Fitting a nanobody to the PpiC domain of SurA

A surface that mixes greasy side chains with loops rich in serine, glycine and proline poses an awkward chemical problem. A binder has to cover the nonpolar parts while finding hydrogen-bond partners for the polar groups it takes out of water. Our site, on the PpiC domain of the chaperone SurA from Shewanella sp., is such a surface. All structures and binding outcomes here are computed predictions, not measurements.

The target sequence: DVEYQIGHILIDVPNNPNSEQLEASSKRANAVLERLKSGEDFRRTAIASSSGPKALEGGIWDYMNINEMPTLFAEVINGAKKGDIIGPIKSGAGFHIIKIMD

The starting nanobody: QVKLEESGGGLVQAGRSLRLSCAASEHLFSFPALGWFRQAPGKERESVAVIINSDGSTSYADSVKGRFTISRDNAKKTLYLQMNSLKPEDTAVYYCAAFYDENYLGASWGQGTQVTVSS

Predicted complex (target, then binder):
């Protein structure tokens, strides 16, 4: 009965985006991912760059079981290790970056 | 899909107050979270204030704490941002956002309203 805590960053896209807007957001998301993989602090990065509703708290979610996770995230978490940074993951809201915190 | 329309922006003198409104086409409690974001010229969009509907908790950017207050009126389907003690650094286009689920995989944004704070 394992619980996970993830850090979450959302890089938004406009409503009903065209391909240029999607590409621009994807490039922003990849740039953020590169900063994180080079060692930038995840919480500070979330405060600076995330459009997610937990951004102001460093993107840190409550602990939850895998069954409580969005299916989109559960699929990538299920083989990941603590400290892994995963993304970008696309949804209607934009591009998501996840760090396995605990 | 929810429609969001911001209003209440404009040119104001530093030190003054402004209240932004965001009219929604649906009841606000239909969304797990609502928020205000802003984008200044040449900068990335940043979070300003967020309210979580399940418990009413709020979060604010450090730069606006004590000056800005997010609130909602579900009967009027309207989200508010009260901005007091405005500074030139608050100049930006302000956007409201509604998040469709607790894990934030879907969101809708308003068109934005310009706030310009002069010295």
């Amino acid at each position: 009965d394992v619980e996970y805590q993830i850090g979450h960053i959302l890089i938004d896209v406009p409503n009903n985006p065209n391909s240029e807007q999607l590409e621009a957001s994807s490039k922003r998301a990849n740039a953020v991912l590169e900063r994180l993989k080079s060692g930038e602090d995840f919480r500070r990065t979330a405060i600076a760059s995330s459009s997610g509703p937990k951004a102001l708290e460093g993107g840190i979610w409550d602990y939850m079981n895998i069954n409580e996770m969005p299916t989109l995230f559960a699929e990538v978490i299920n083989g990941a290790k603590k400290g892994d940074i995963i993304g970008p993951i696309k949804s209607g809201a934009g591009f998501h970056i996840i760090k396995i915190m605990d | 899909q929810v429609k969001l329309e911001e209003s209440g922006g404009g040119l104001v003198q530093a030190g003054r107050s402004l209240r932004l409104s965001c009219a929604a086409s649906e009841h606000l409690f239909s969304f797990p979270a609502l928020g205000w974001f802003r984008q200044a010229p040449g900068k990335e969009r940043e979070s300003v204030a967020v309210i979580i509907n399940s418990d009413g908790s709020t979060s604010y950017a450090d730069s606006v704490k004590g000056r800005f207050t997010i609130s909602r009126d579900n009967a009027k389907k309207t989200l508010y941002l009260q901005m007091n003690s405005l500074k030139p650094e608050d100049t930006a286009v302000y956007y409201c956002a509604a998040f469709y689920d607790e894990n934030y995989l879907g969101a809708s944004w308003g068109q934005g309203t310009q706030v310009t704070v002069s010295s």

Numbering runs sequentially along each chain and follows no antibody scheme. Every mutation is in the nanobody, either in its binding loops (CDR1 to CDR3) or in the framework beneath them. Each candidate is compared with the parent sequence, the best design so far.

Problem: Tyr104 in CDR3 rests against the target's Pro53. What happens on mutating tyrosine 104 to alanine?

Solution: The mutation is predicted to impair binding severely, and no reliable binding arrangement emerges. Aromatic rings pack well against proline, so this parent sequence may depend on that contact.

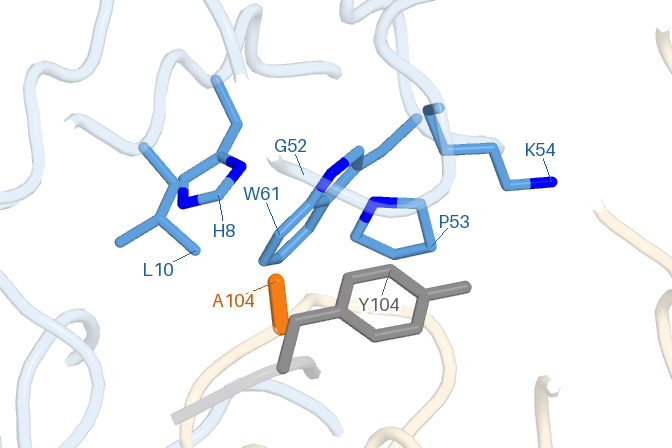
Tyrosine 104 (gray) to alanine (orange), with target residues in blue, including Gly52, Pro53 and Trp61. Dashes in these pictures mark polar contacts in a single prediction; the text counts only contacts that most of the models share.

Problem: What about tyrosine 104 to phenylalanine, which keeps the ring that meets the target's Pro53 and removes the hydroxyl?

Solution: This candidate ranks far lower, and its placement is uncertain. The hydroxyl has no evident partner on the target, so the contacts do not explain the loss.

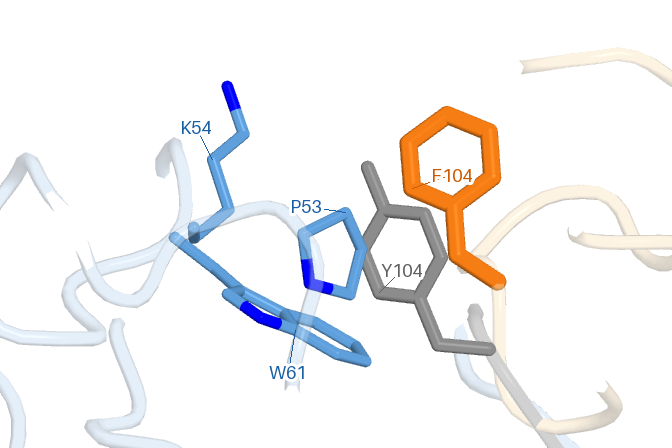
Tyrosine 104 to phenylalanine, with the target's Pro53, Lys54 and Trp61.

Problem: Leu105 in CDR3 touches the target's Pro70, Leu72 and Phe73, while its backbone hydrogen-bonds to Ser91 and Ala93. How does leucine 105 to threonine fare?

Solution: The predicted effect is negative, with no well-defined complex. Threonine is probably too short and polar for this hydrophobic patch.

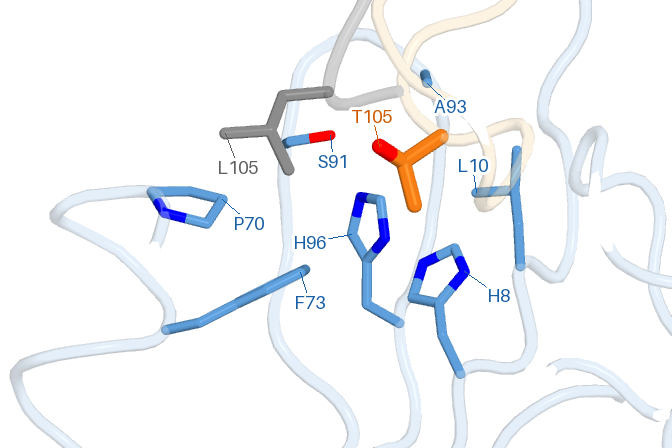
Leucine 105 to threonine, overlaid on the parent complex, with the target's Pro70, Phe73, Ser91 and Ala93.

Problem: Ser108 in CDR3 only grazes the target's Asn15. What does a negative charge do here, through serine 108 to aspartate?

Solution: It is computed to be strongly unfavorable, and the nanobody has no dependable position. Stripping water from the charge could be costly, though such a faint contact offers little evidence.

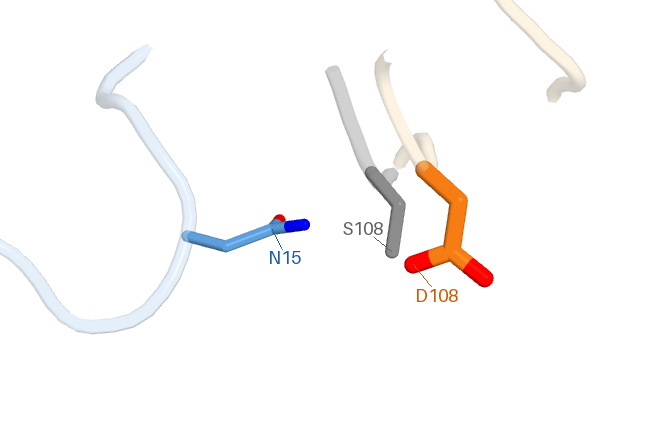
Serine 108 to aspartate, with the target's Asn15.

Problem: Ala107 in CDR3 lightly brushes the target's Asn15 and Ala93. What follows from alanine 107 to serine?

Solution: The candidate ranks far lower and cannot be placed with confidence. The position may prefer a nonpolar side chain to a hydroxyl that needs a partner.

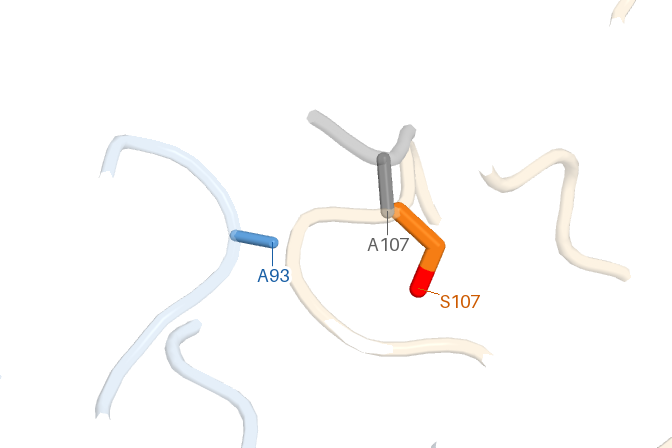
Alanine 107 to serine, overlaid on the parent complex, with the target's Ala93.

Problem: Leu105 meets the target's hydrophobic patch with its side chain, and Ser91 and Ala93 with its backbone. What is the effect of leucine 105 to proline?

Solution: Proline is predicted to destabilize the complex greatly, leaving its geometry unresolved. It lacks a backbone NH and restricts the loop, which plausibly disrupts the hydrogen bonding.

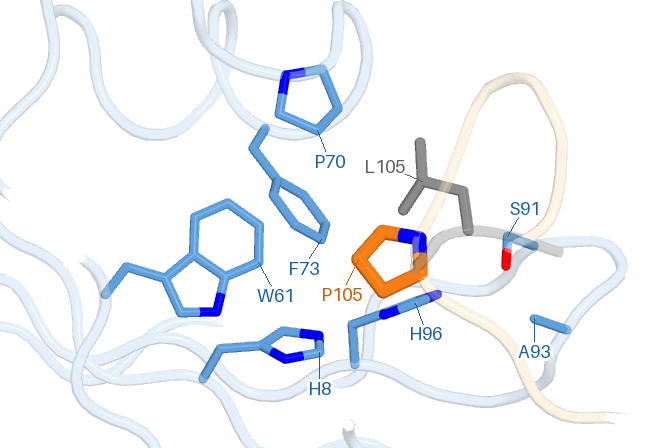
Leucine 105 to proline, with the target's Pro70, Phe73, Ser91 and Ala93.

Problem: Tyrosine 104 to glutamine trades the ring on the target's Pro53 for a flexible amide. How does it compare?

Solution: The predicted effect is strongly negative, and no clear binding mode appears. In this parent sequence, an amide seems a poor substitute for tyrosine's packing surface.

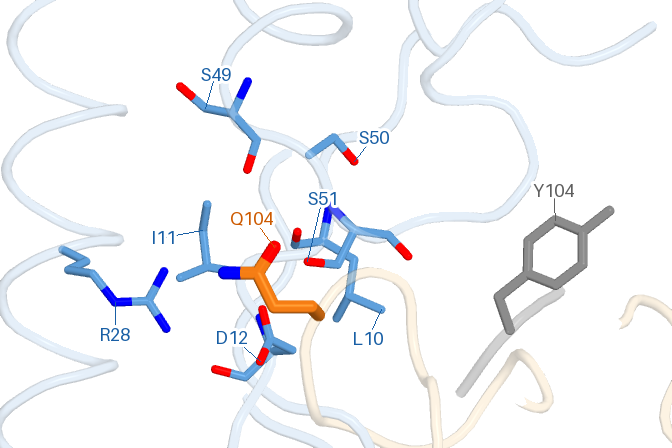
Tyrosine 104 to glutamine, overlaid on the parent complex, with the target's Leu10, Asp12 and Ser51.

Problem: What if the residue on the target's Pro53 has a smaller, polar ring, through tyrosine 104 to histidine?

Solution: This ranks far lower too, with an uncertain placement. Aromatic character alone is apparently insufficient.

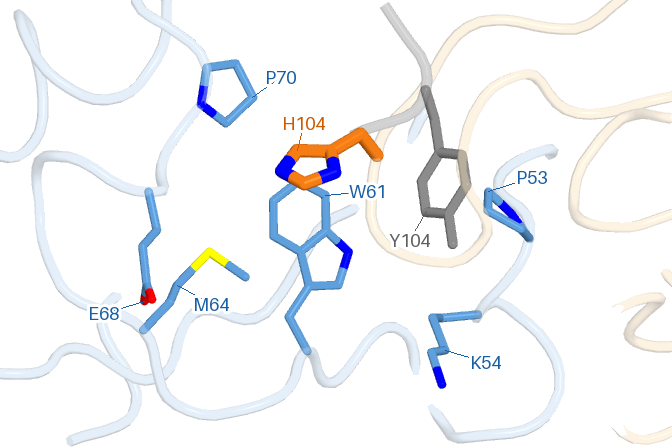
Tyrosine 104 to histidine, with the target's Pro53, Trp61 and Pro70.

Problem: Val50 in CDR2 and Tyr104 both lean on the target's Pro53. What comes of combining valine 50 to serine with tyrosine 104 to leucine?

Solution: The pair is computed to be highly unfavorable and yields no trustworthy arrangement. Packing around the proline may suffer, but the two effects cannot be separated.

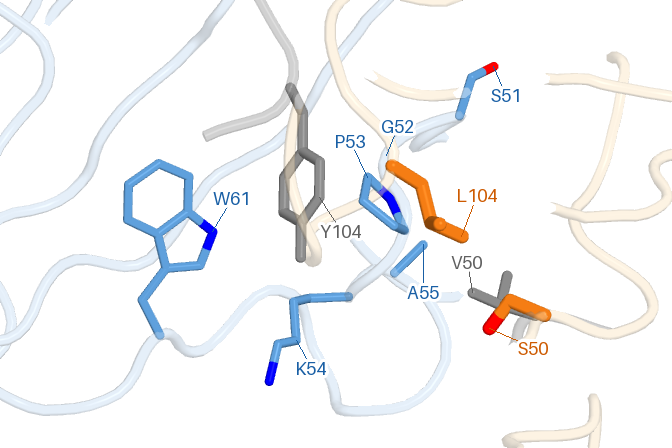
Valine 50 to serine and tyrosine 104 to leucine, overlaid on the parent complex, with the target's Pro53 and Trp61.

Problem: Ala33 in CDR1 just reaches the target's Pro53, and Ile52 in CDR2 makes no consistent contact. How do alanine 33 to valine and isoleucine 52 to leucine fare together?

Solution: They are predicted to impair binding, and the complex is poorly defined. Either might alter loop shape, but the contacts give no clear cause.

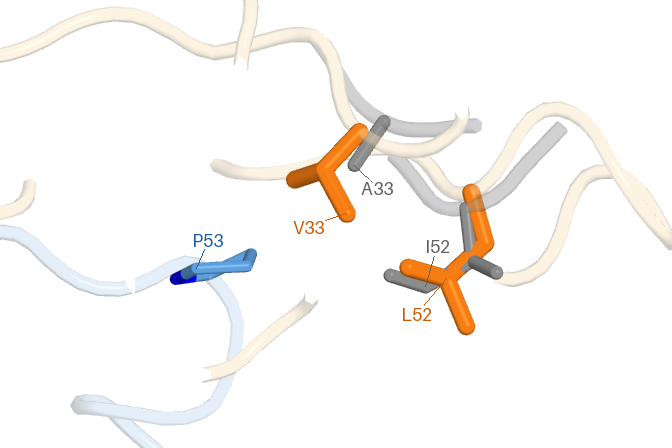
Alanine 33 to valine and isoleucine 52 to leucine, overlaid on the parent complex, with the target's Pro53.

Problem: Leucine 105 to isoleucine reshapes the side chain that touches the target's Pro70, Leu72 and Phe73. Does the branching matter?

Solution: The candidate ranks lower, without a reliable placement. Since both residues are hydrophobic, leucine's shape probably counts as well.

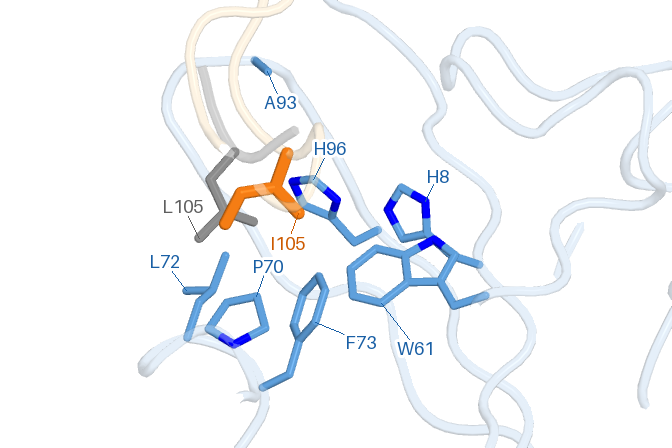
Leucine 105 to isoleucine, with the target's Pro70, Leu72 and Phe73.

Problem: Ser108 skims the target's Asn15. What does removing its hydroxyl do, through serine 108 to alanine?

Solution: The predicted effect is large and negative, and the binding mode is unclear. The target contacts do not account for this; serine may help hold CDR3 in shape. The starting nanobody remains the parent sequence.

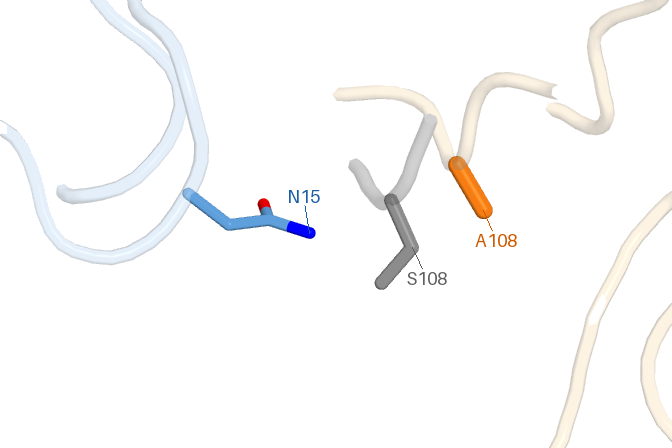
Serine 108 to alanine, with the target's Asn15.

Problem: Phe99 in CDR3 lies against the target's Pro53. What happens with the bulkier ring of phenylalanine 99 to tryptophan?

Solution: The mutation is predicted to improve binding greatly. Trp99 covers the target's Gly52 as well as Pro53, likely because a broad ring can lie close to backbone that glycine leaves exposed. This candidate becomes the parent sequence.

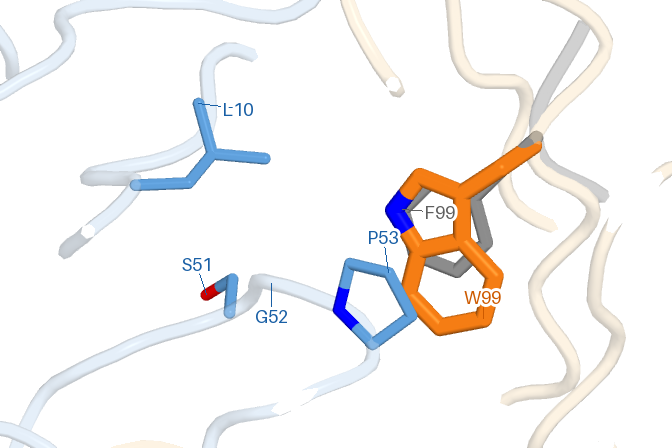
Phenylalanine 99 to tryptophan, with the target's Ser51, Gly52 and Pro53.

Problem: Leu105 now contacts the target's Pro70, Leu72, Phe73 and Ser91 and keeps its backbone hydrogen bonds, while Ala107 grazes Asn15 and Ala93. What do leucine 105 to tyrosine and alanine 107 to proline do together?

Solution: They are predicted to destabilize the complex severely. Tyr105 has no lasting contact, and Pro107 only brushes the target's Leu10 and Ser51. Trp99 gains a hydrogen bond to the Ser51 backbone, but the nanobody's Val50 and Tyr104 lose Pro53, and its Asn103 loses Pro70. Such widespread changes suggest a shifted interface, which either mutation could cause. Neither is kept.

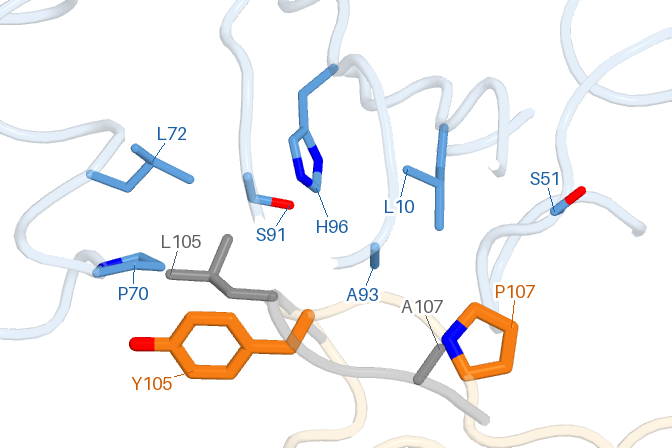
Leucine 105 to tyrosine and alanine 107 to proline, with the target's Leu10, Ser51, Pro70 and Ala93.

Problem: Ala107 makes only glancing contact with the target's Asn15 and Ala93. How does the longer side chain of alanine 107 to methionine fare?

Solution: It is computed to be favorable. Met107 packs against Ala93, suggesting that a flexible nonpolar chain fills space that alanine leaves open. The nanobody's Trp109 gains a hydrogen bond to the target's Val13 backbone and loses contact with Ser51, while its Ser59 trades a hydrogen bond with the target's Glu57 for packing. Met107 joins Trp99 in the parent sequence.

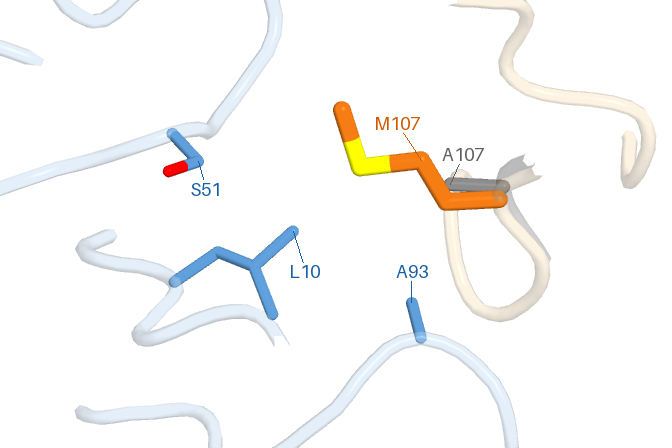
Alanine 107 to methionine, with the target's Leu10, Ser51 and Ala93.

Problem: Trp99 covers the target's Gly52 and Pro53, and Tyr104 now touches its Pro53 and Trp61. What results from tryptophan 99 to tyrosine together with tyrosine 104 to alanine?

Solution: The candidate ranks higher, and both mutations are kept. Tyr99 retains the packing and hydrogen-bonds to the target's Ser51 backbone, while Ala104 still touches Pro53. The nanobody's Glu44 gains a salt bridge with the target's Arg28, and its Asn103 and Leu105 pick up contacts with Trp61 and Pro70, respectively. Ala104 alone is strongly unfavorable in the starting nanobody's prediction, so context matters. Tyr99 or Met107 may make the large side chain dispensable, but neither new mutation can be credited separately.

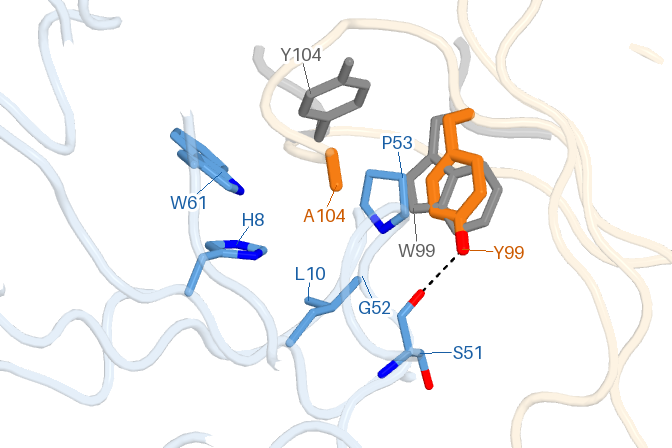
Tryptophan 99 to tyrosine and tyrosine 104 to alanine, with the target's Ser51, Gly52, Pro53 and Trp61.

The best design overall carries phenylalanine 99 to tyrosine, tyrosine 104 to alanine and alanine 107 to methionine. It ranks far higher than the start, and its interface is predicted with confidence.

Its sequence: QVKLEESGGGLVQAGRSLRLSCAASEHLFSFPALGWFRQAPGKERESVAVIINSDGSTSYADSVKGRFTISRDNAKKTLYLQMNSLKPEDTAVYYCAAYYDENALGMSWGQGTQVTVSS

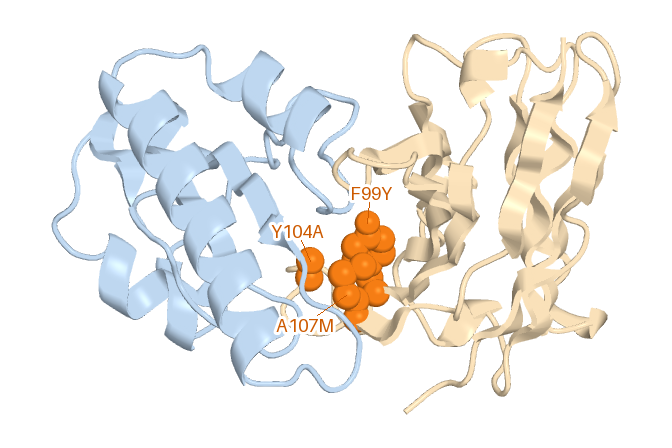
The whole final complex, with the target pale blue, the nanobody pale orange and the side chains that differ from the start as orange spheres.

For this target, the predictions favor a nanobody that covers the loop from Ser51 to Pro53. Binder position 99 suits an aromatic side chain spanning Gly52 and Pro53, either tryptophan or, alongside Ala104, a hydrogen-bonding tyrosine. Position 105 favors leucine, with its side chain on the target's Pro70 and Phe73 and its backbone bonded to the stretch from Ser91 to Ala93. Position 107 favors the nonpolar reach of methionine.

The framework also supports the modelled interface, although these positions are untested. Glu44 and Arg45 form salt bridges with the target's Arg28 and Asp12, and Trp109 lies against its Asp12 and Asn15.

The predictions disfavor threonine, isoleucine or proline at binder position 105, serine at 107, and aspartate or alanine in place of Ser108. They also argue against replacing Tyr104 on its own in the starting nanobody, since alanine there ranks well only in the company of Tyr99 and Met107.